Q: How does a small protein grip a surface where aromatic rings lie among charged side chains, covering the rings without stranding the charges? The target is a bacterial Knr4/Smi1-like domain-containing protein, and the binder is a 90-residue minibinder.

Target sequence: MKLETVERKLHMTYPKAFREIYEAGAMRWVCSKPQAKSHLFPNKLLEPEYYPYWNLLEFSVVEWSNHYLMERVQEWRGQWKEGARILPFAWEDEGDAYFFDAALGEPESPVFMLSKDGEVGLWSHSFENFICAHLCEPVLSKRIPVNHWWVQNQLRWLTPEHQAALTSGDPNVLETLLSQTSCWENTDYVIYR

Starting binder: MYVEDEFFEVLKSSGEAGIEEAERAMKFLMPKSKLEDFKEALRKAVEEGDKDEVIKLIRDVVSGHVPDEDESDSLLYVALKYMIIALRRQ

In silico complex, binder last:
Amino acid sequence: MKLETVERKLHMTYPKAFREIYEAGAMRWVCSKPQAKSHLFPNKLLEPEYYPYWNLLEFSVVEWSNHYLMERVQEWRGQWKEGARILPFAWEDEGDAYFFDAALGEPESPVFMLSKDGEVGLWSHSFENFICAHLCEPVLSKRIPVNHWWVQNQLRWLTPEHQAALTSGDPNVLETLLSQTSCWENTDYVIYR
Amino acid sequence: MYVEDEFFEVLKSSGEAGIEEAERAMKFLMPKSKLEDFKEALRKAVEEGDKDEVIKLIRDVVSGHVPDEDESDSLLYVALKYMIIALRRQ
């Protein structure tokens, strides 16, 4: 299923930064594959541990995920913020789900996360920040060298300022970059009664 | 632990709540008129301890909705993970 098919079915638009990576055929390089231990998908396992930990929600799954997450919050006696247009795009193996709010429009929706415990936070101010944080963290933690071909190839998705910070070789600059691009702020997207 | 094993273990320990959770996940993927047959078949497979039948019942719903094998495998995996999360939270 293509990105455009999801947009038509949901009447929602992906952020420009997301679309640019997708249209370049580069989405597989900015995310992981599921790390799940499964007999169902043995040939889809095993991403290198120094790649980002988030998994792209395949476009065929996005509509189902929208419906399920909307109803799941209601089952937990929560209420989604009025007017929010939830566009799920990613998830983590622990069950956290990442989404855009398509109602926020230009320049781009922030990246929000619905935690496995039902809390919603603003995780990044933009999809560019989300990509940057997921490159920055493994470089900062020294799981991957900044001159690694994979890191170097993903710099093209970042602003010039973030590219310079990421490649600076200074741990203090990297710590600041990470804190600026993965900011977590509690939100009122879901209220439990 | 493998996701299908984890799901089956959680489903067994959840009783009727597990059956209801599977219905909530699958109702978007199948005709409403077939939901009761699905629930009854799922109950039977759980009572019999038949993990392979449990997974097959869910896979058949998913693949009936999403004909492409890779896309249906992705949906199956995400659905199993989300149901595990939901059942462990209660």

A: It needs greasy surfaces against the rings and polar partners around them. Here the binder's fifth helix lies across target V61, W64 and W91, its second helix meets target Y68, and its N-terminus runs beside target K37 to H39. All structures and binding outcomes here are predicted by a model, not measured.

Q: With the start as the working design, what does the binder mutant F28->H/Y82->L do?

A: It is far less likely to bind, by the model. H28 keeps the contacts with target H67 and E71, adding a hydrogen bond to the latter, and L82 still meets target W64 and Y68. Binder R89 now nears target R77, a possible repulsion, but the contacts hardly explain so large a drop.

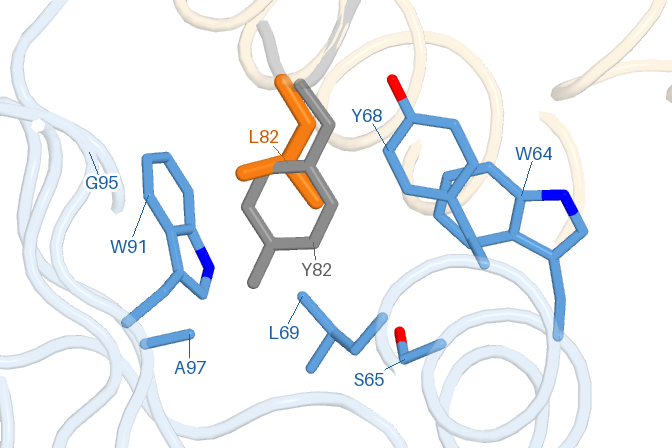
Y82->L near target W64, Y68 and W91, with the old side chain gray, the new one orange and target residues blue. These views use one predicted model apiece and draw its polar contacts as dashes; only those that persist from model to model count as bonds in the text.

Q: What about R24->V/V78->L?

A: The model makes binding less likely. Binder position 24, in the second helix, trades target E75 for Y68. In the fifth helix, L78 keeps target W91 and gains W64 but leaves L57 and V61, so its branched shape may fit that hydrophobic patch less well.

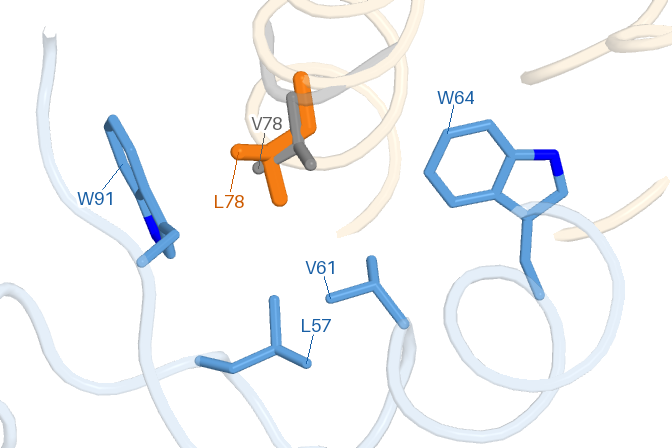
V78->L among target L57, V61, W64 and W91.

Q: And E71->D/Y77->F, both in the fifth helix?

A: This mutant is less likely to bind, by the model. The shorter D71 hydrogen-bonds to target S60 instead of the backbone of target M1. F77 keeps the tyrosine's contacts with target P34, A36, F41 and W91. Either the shorter reach or the missing hydroxyl could matter.

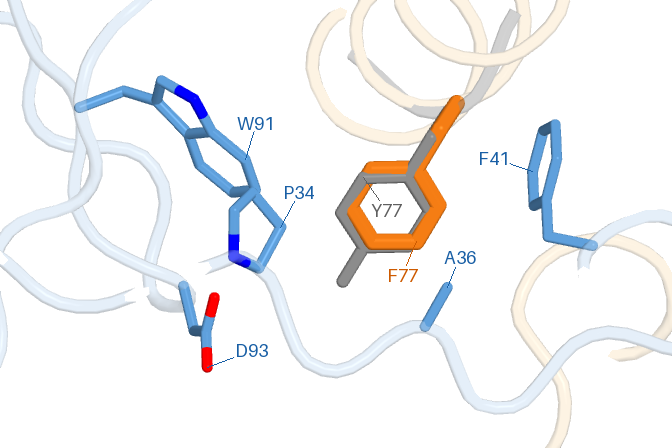
Y77->F beside target P34, A36, F41 and W91.

Q: How does M1->E/R24->S/A25->V/I55->W fare?

A: Predicted binding becomes far less likely, and the model cannot place the binder reliably. Binder A25 sits against target Y68, its backbone hydrogen-bonded to target W64, so a branched valine may crowd that spot. The other mutations could also be responsible.

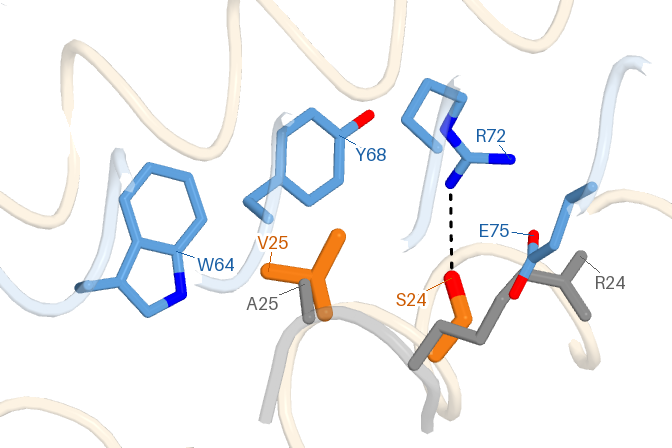
R24->S/A25->V near target W64, Y68 and E75.

Q: What happens with E71->H/Y82->F?

A: By the model, it is about as likely to bind as the working design, which stays. H71 loses the hydrogen bond to target M1, while F82 adds target L69 and W91 and backbone hydrogen bonds to target Y68 and R72. Gain and loss may cancel, or both may be minor.

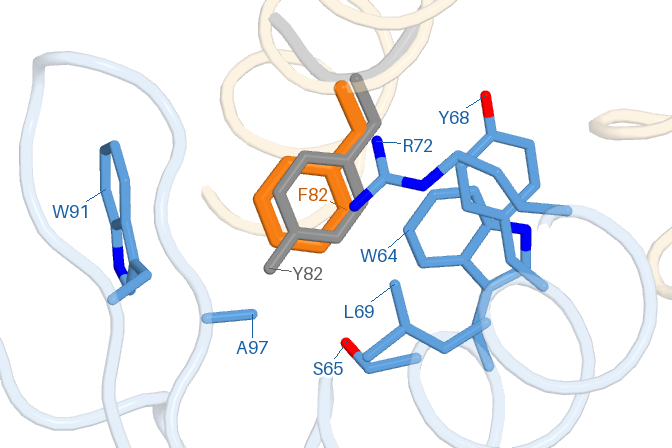
Y82->F among target W64, Y68, L69, R72 and W91.

Q: And E4->R/L76->F/A79->N/Y82->W?

A: Binding is far less likely, by the model, with no dependable arrangement to inspect. Arginine replaces binder E4, which hydrogen-bonds to target S38 and the H39 backbone, and N79 puts a polar group where alanine meets target W64. Both are plausible costs, but neither is isolated.

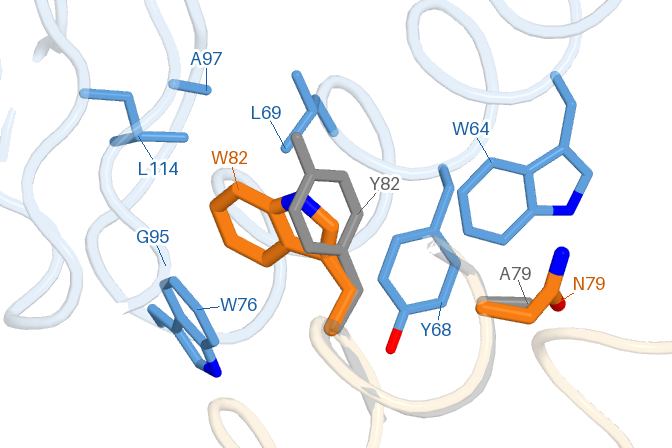
A79->N/Y82->W near target W64, Y68 and L69.

Q: What does D70->E/Y82->Q do?

A: It is more likely to bind, by the model, and becomes the working design. Binder D70 only grazes the target, and E70 has no lasting contact. Q82 still lies against target W64 and Y68, so that spot does not demand a ring. Binder E4 gains a hydrogen bond to the target L40 backbone, though the contacts do not show which mutation helps.

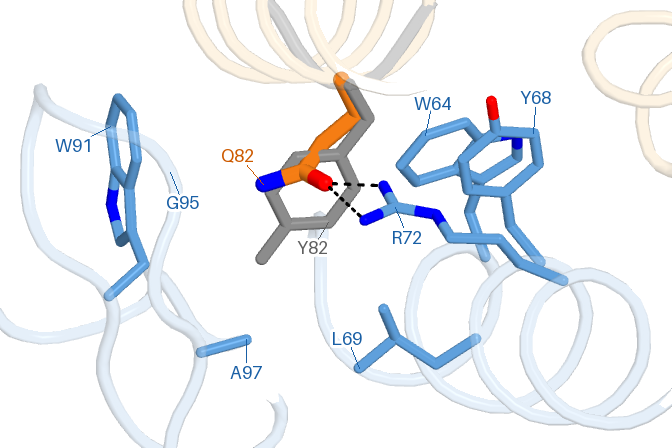
Y82->Q near target W64, Y68 and R72.

Q: From there, what about R59->T/Q82->W?

A: The predicted chance of binding is about unchanged, so neither mutation is kept. W82 spreads beyond target W64 and Y68 to L57, S65, L69, W91 and A97. Meanwhile binder position 59 leaves target F41, and binder E4 loses its new hydrogen bond. Broader contact does not guarantee a better prediction.

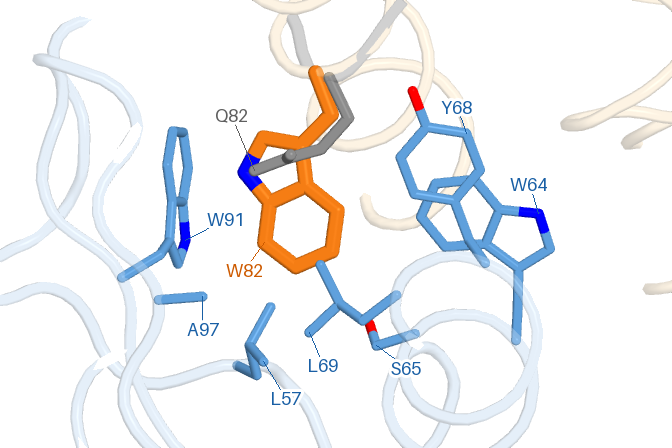
Q82->W among target L57, W64, Y68, L69 and W91.

Q: And A25->I/F28->H?

A: The model finds it far less likely to bind and settles on no clear placement. Isoleucine adds bulk where binder A25 approaches target Y68, and histidine makes the loop ring beside target H67 more polar. Either might unsettle this edge of the interface.

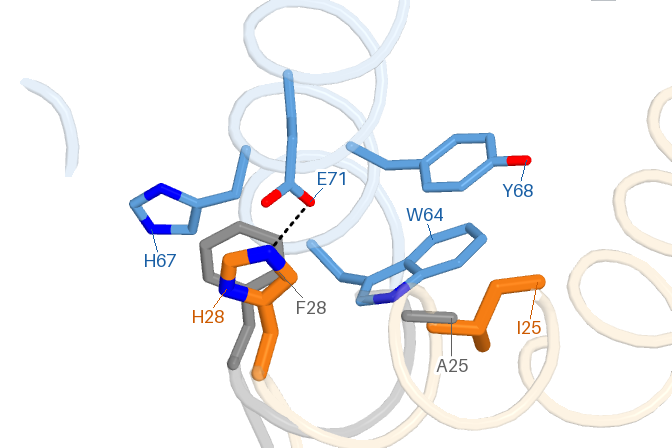
A25->I/F28->H beside target W64, H67, Y68 and E71.

Q: How about E4->K/D5->L/F28->M/E71->S?

A: This one is far less likely to bind, by the model. K4 loses the glutamate's hydrogen bonds to target S38, H39 and L40, L5 makes no stable contact, and binder Y2 comes away too. M28 adds target E63 and W64, and S71 swaps target M1 for hydrogen bonds to E58 and S60. These apparently cannot make up for the released N-terminus.

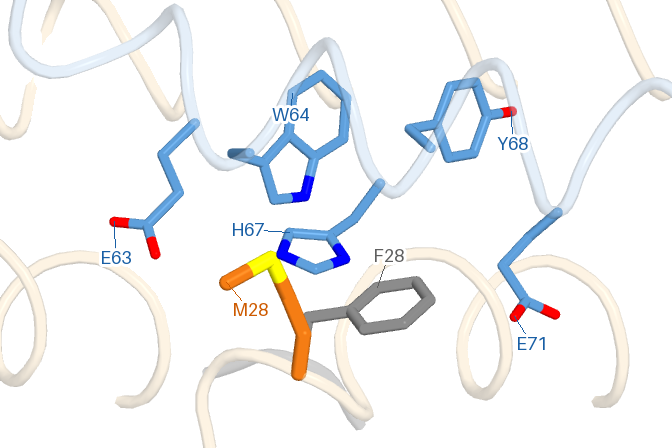
F28->M near target E63, W64 and H67.

Q: What comes of S33->E/R59->K/V78->Y/A79->I?

A: Binding is more likely, by the model, and the working design takes all four. Y78 keeps target L57, V61 and W91, adds W64, and hydrogen-bonds to S65. Unlike leucine, it extends the valine's footprint without giving any up, and its hydroxyl finds a partner. I79 offers target W64 a larger greasy surface, while E33 and K59 have no persistent contacts. Y78 is the likeliest contributor, but that is an inference.

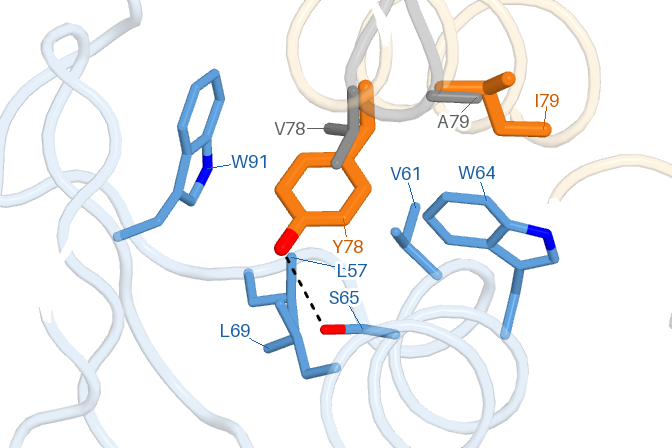
V78->Y/A79->I among target L57, V61, W64, S65 and W91.

Q: And D73->N/I79->A/Q82->F/I85->V, all in the fifth helix?

A: By the model, the mutant is less likely to bind. N73 moves from target F41 to L40, A79 still touches target W64, and V85 adds target K116. F82 gains target L69 and W91 but lacks the side-chain hydrogen bond that Q82 now makes to target R72. Binder Y77 also loses target W91, and Y78 loses target W64, suggesting a looser central fit.

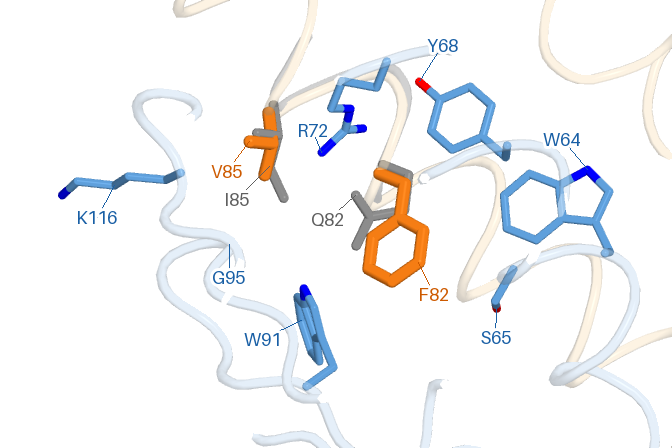
Q82->F/I85->V near target W64, Y68, R72, G95 and K116.

Q: What about A25->P/F28->S/L76->M/R89->K?

A: The model rates binding far less likely. S28 gives up the ring's contacts with target H67, Y68 and E71, and binder E21 loses its hydrogen bond to target Y68. P25 keeps the alanine's contacts, M76 rests on target L40, and K89 stays on target W76 without the close approach to R77. The missing ring is a reasonable suspect.

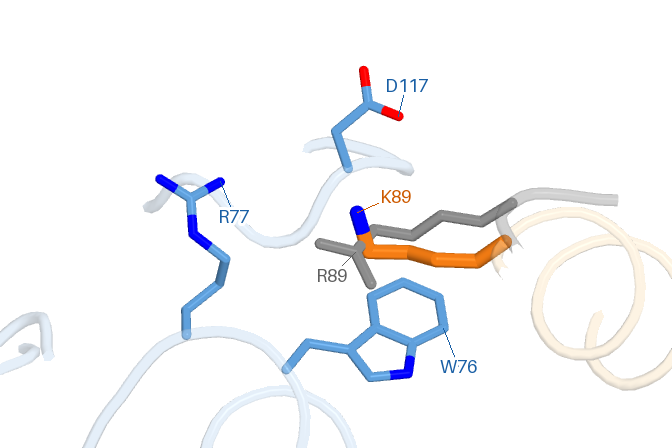
R89->K beside target W76, R77 and D117.

Q: How does Y2->L/E21->Y/K27->R/L75->F do?

A: It is far less likely to bind, by the model. L2 only brushes target K37, where tyrosine covers K37 to H39. Y21 drops the hydrogen bond to target Y68, and F75 keeps target V61 but loses W64. R27 preserves the salt bridge to target E71, so the other mutations look more suspect.

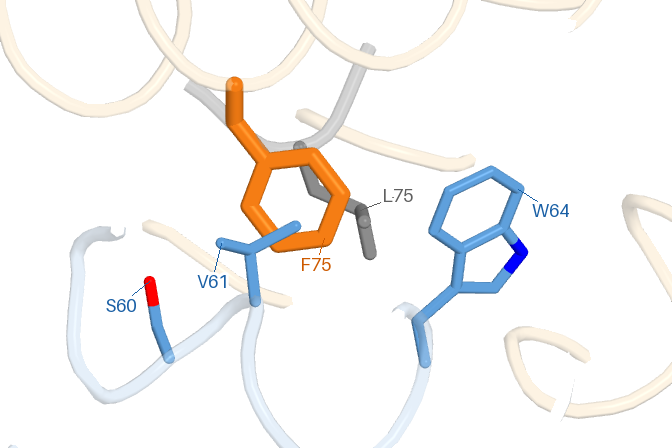
L75->F near target S60, V61 and W64.

Q: And K27->R/F28->M/E71->A/K81->F?

A: Binding is far less likely in the model, and the binder shifts on the target. R27 loses the salt bridge to target E71, and M28 slides from target Y68 and E71 toward E63 and W64. A71 and F81 give up hydrogen bonds to the backbones of target M1 and D93, respectively. Losing these polar anchors together may let the binder slip.

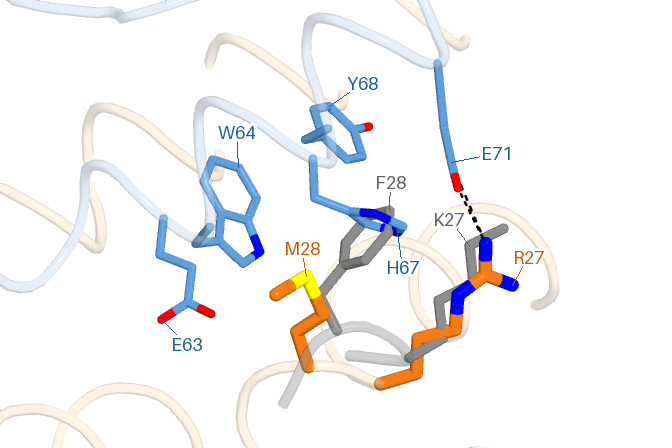
K27->R/F28->M near target E63, W64, H67, Y68 and E71.

Q: Which design comes out best?

A: The working design, carrying S33->E/R59->K/D70->E/V78->Y/A79->I/Y82->Q. By the model, it is far more likely to bind than the start, and its interface is confidently predicted.

Final binder: MYVEDEFFEVLKSSGEAGIEEAERAMKFLMPKEKLEDFKEALRKAVEEGDKDEVIKLIKDVVSGHVPDEEESDSLLYYILKQMIIALRRQ

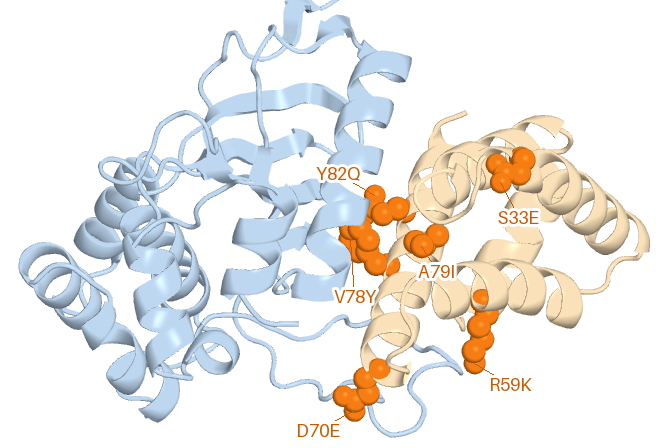
The final complex, with the target pale blue, the binder pale orange and side chains that differ from the start as orange spheres.

Q: What does this target want from a binder?

A: The predictions favor hydrophobic cover for target V61, W64 and W91 from binder L75, Y77, Y78 and I79, with the Y78 hydroxyl reaching target S65. Binder position 82 tolerates large rings, but the best design uses glutamine, which can hydrogen-bond to target R72. Beside target H67 and Y68, the predictions favor a small residue at binder 25 and phenylalanine at 28.

Around that core, they favor binder Y2 and E4 on the target loop from K37 to L40. They also favor binder E21 paired with target Y68, binder K27 with target E71, and binder E71 and K81 with the target backbone.

They disfavor a positive charge at binder 4, branched bulk at 25, replacing F28, and shortening binder E71. Every mutant combines mutations, so these preferences are inferred from patterns rather than established for single positions.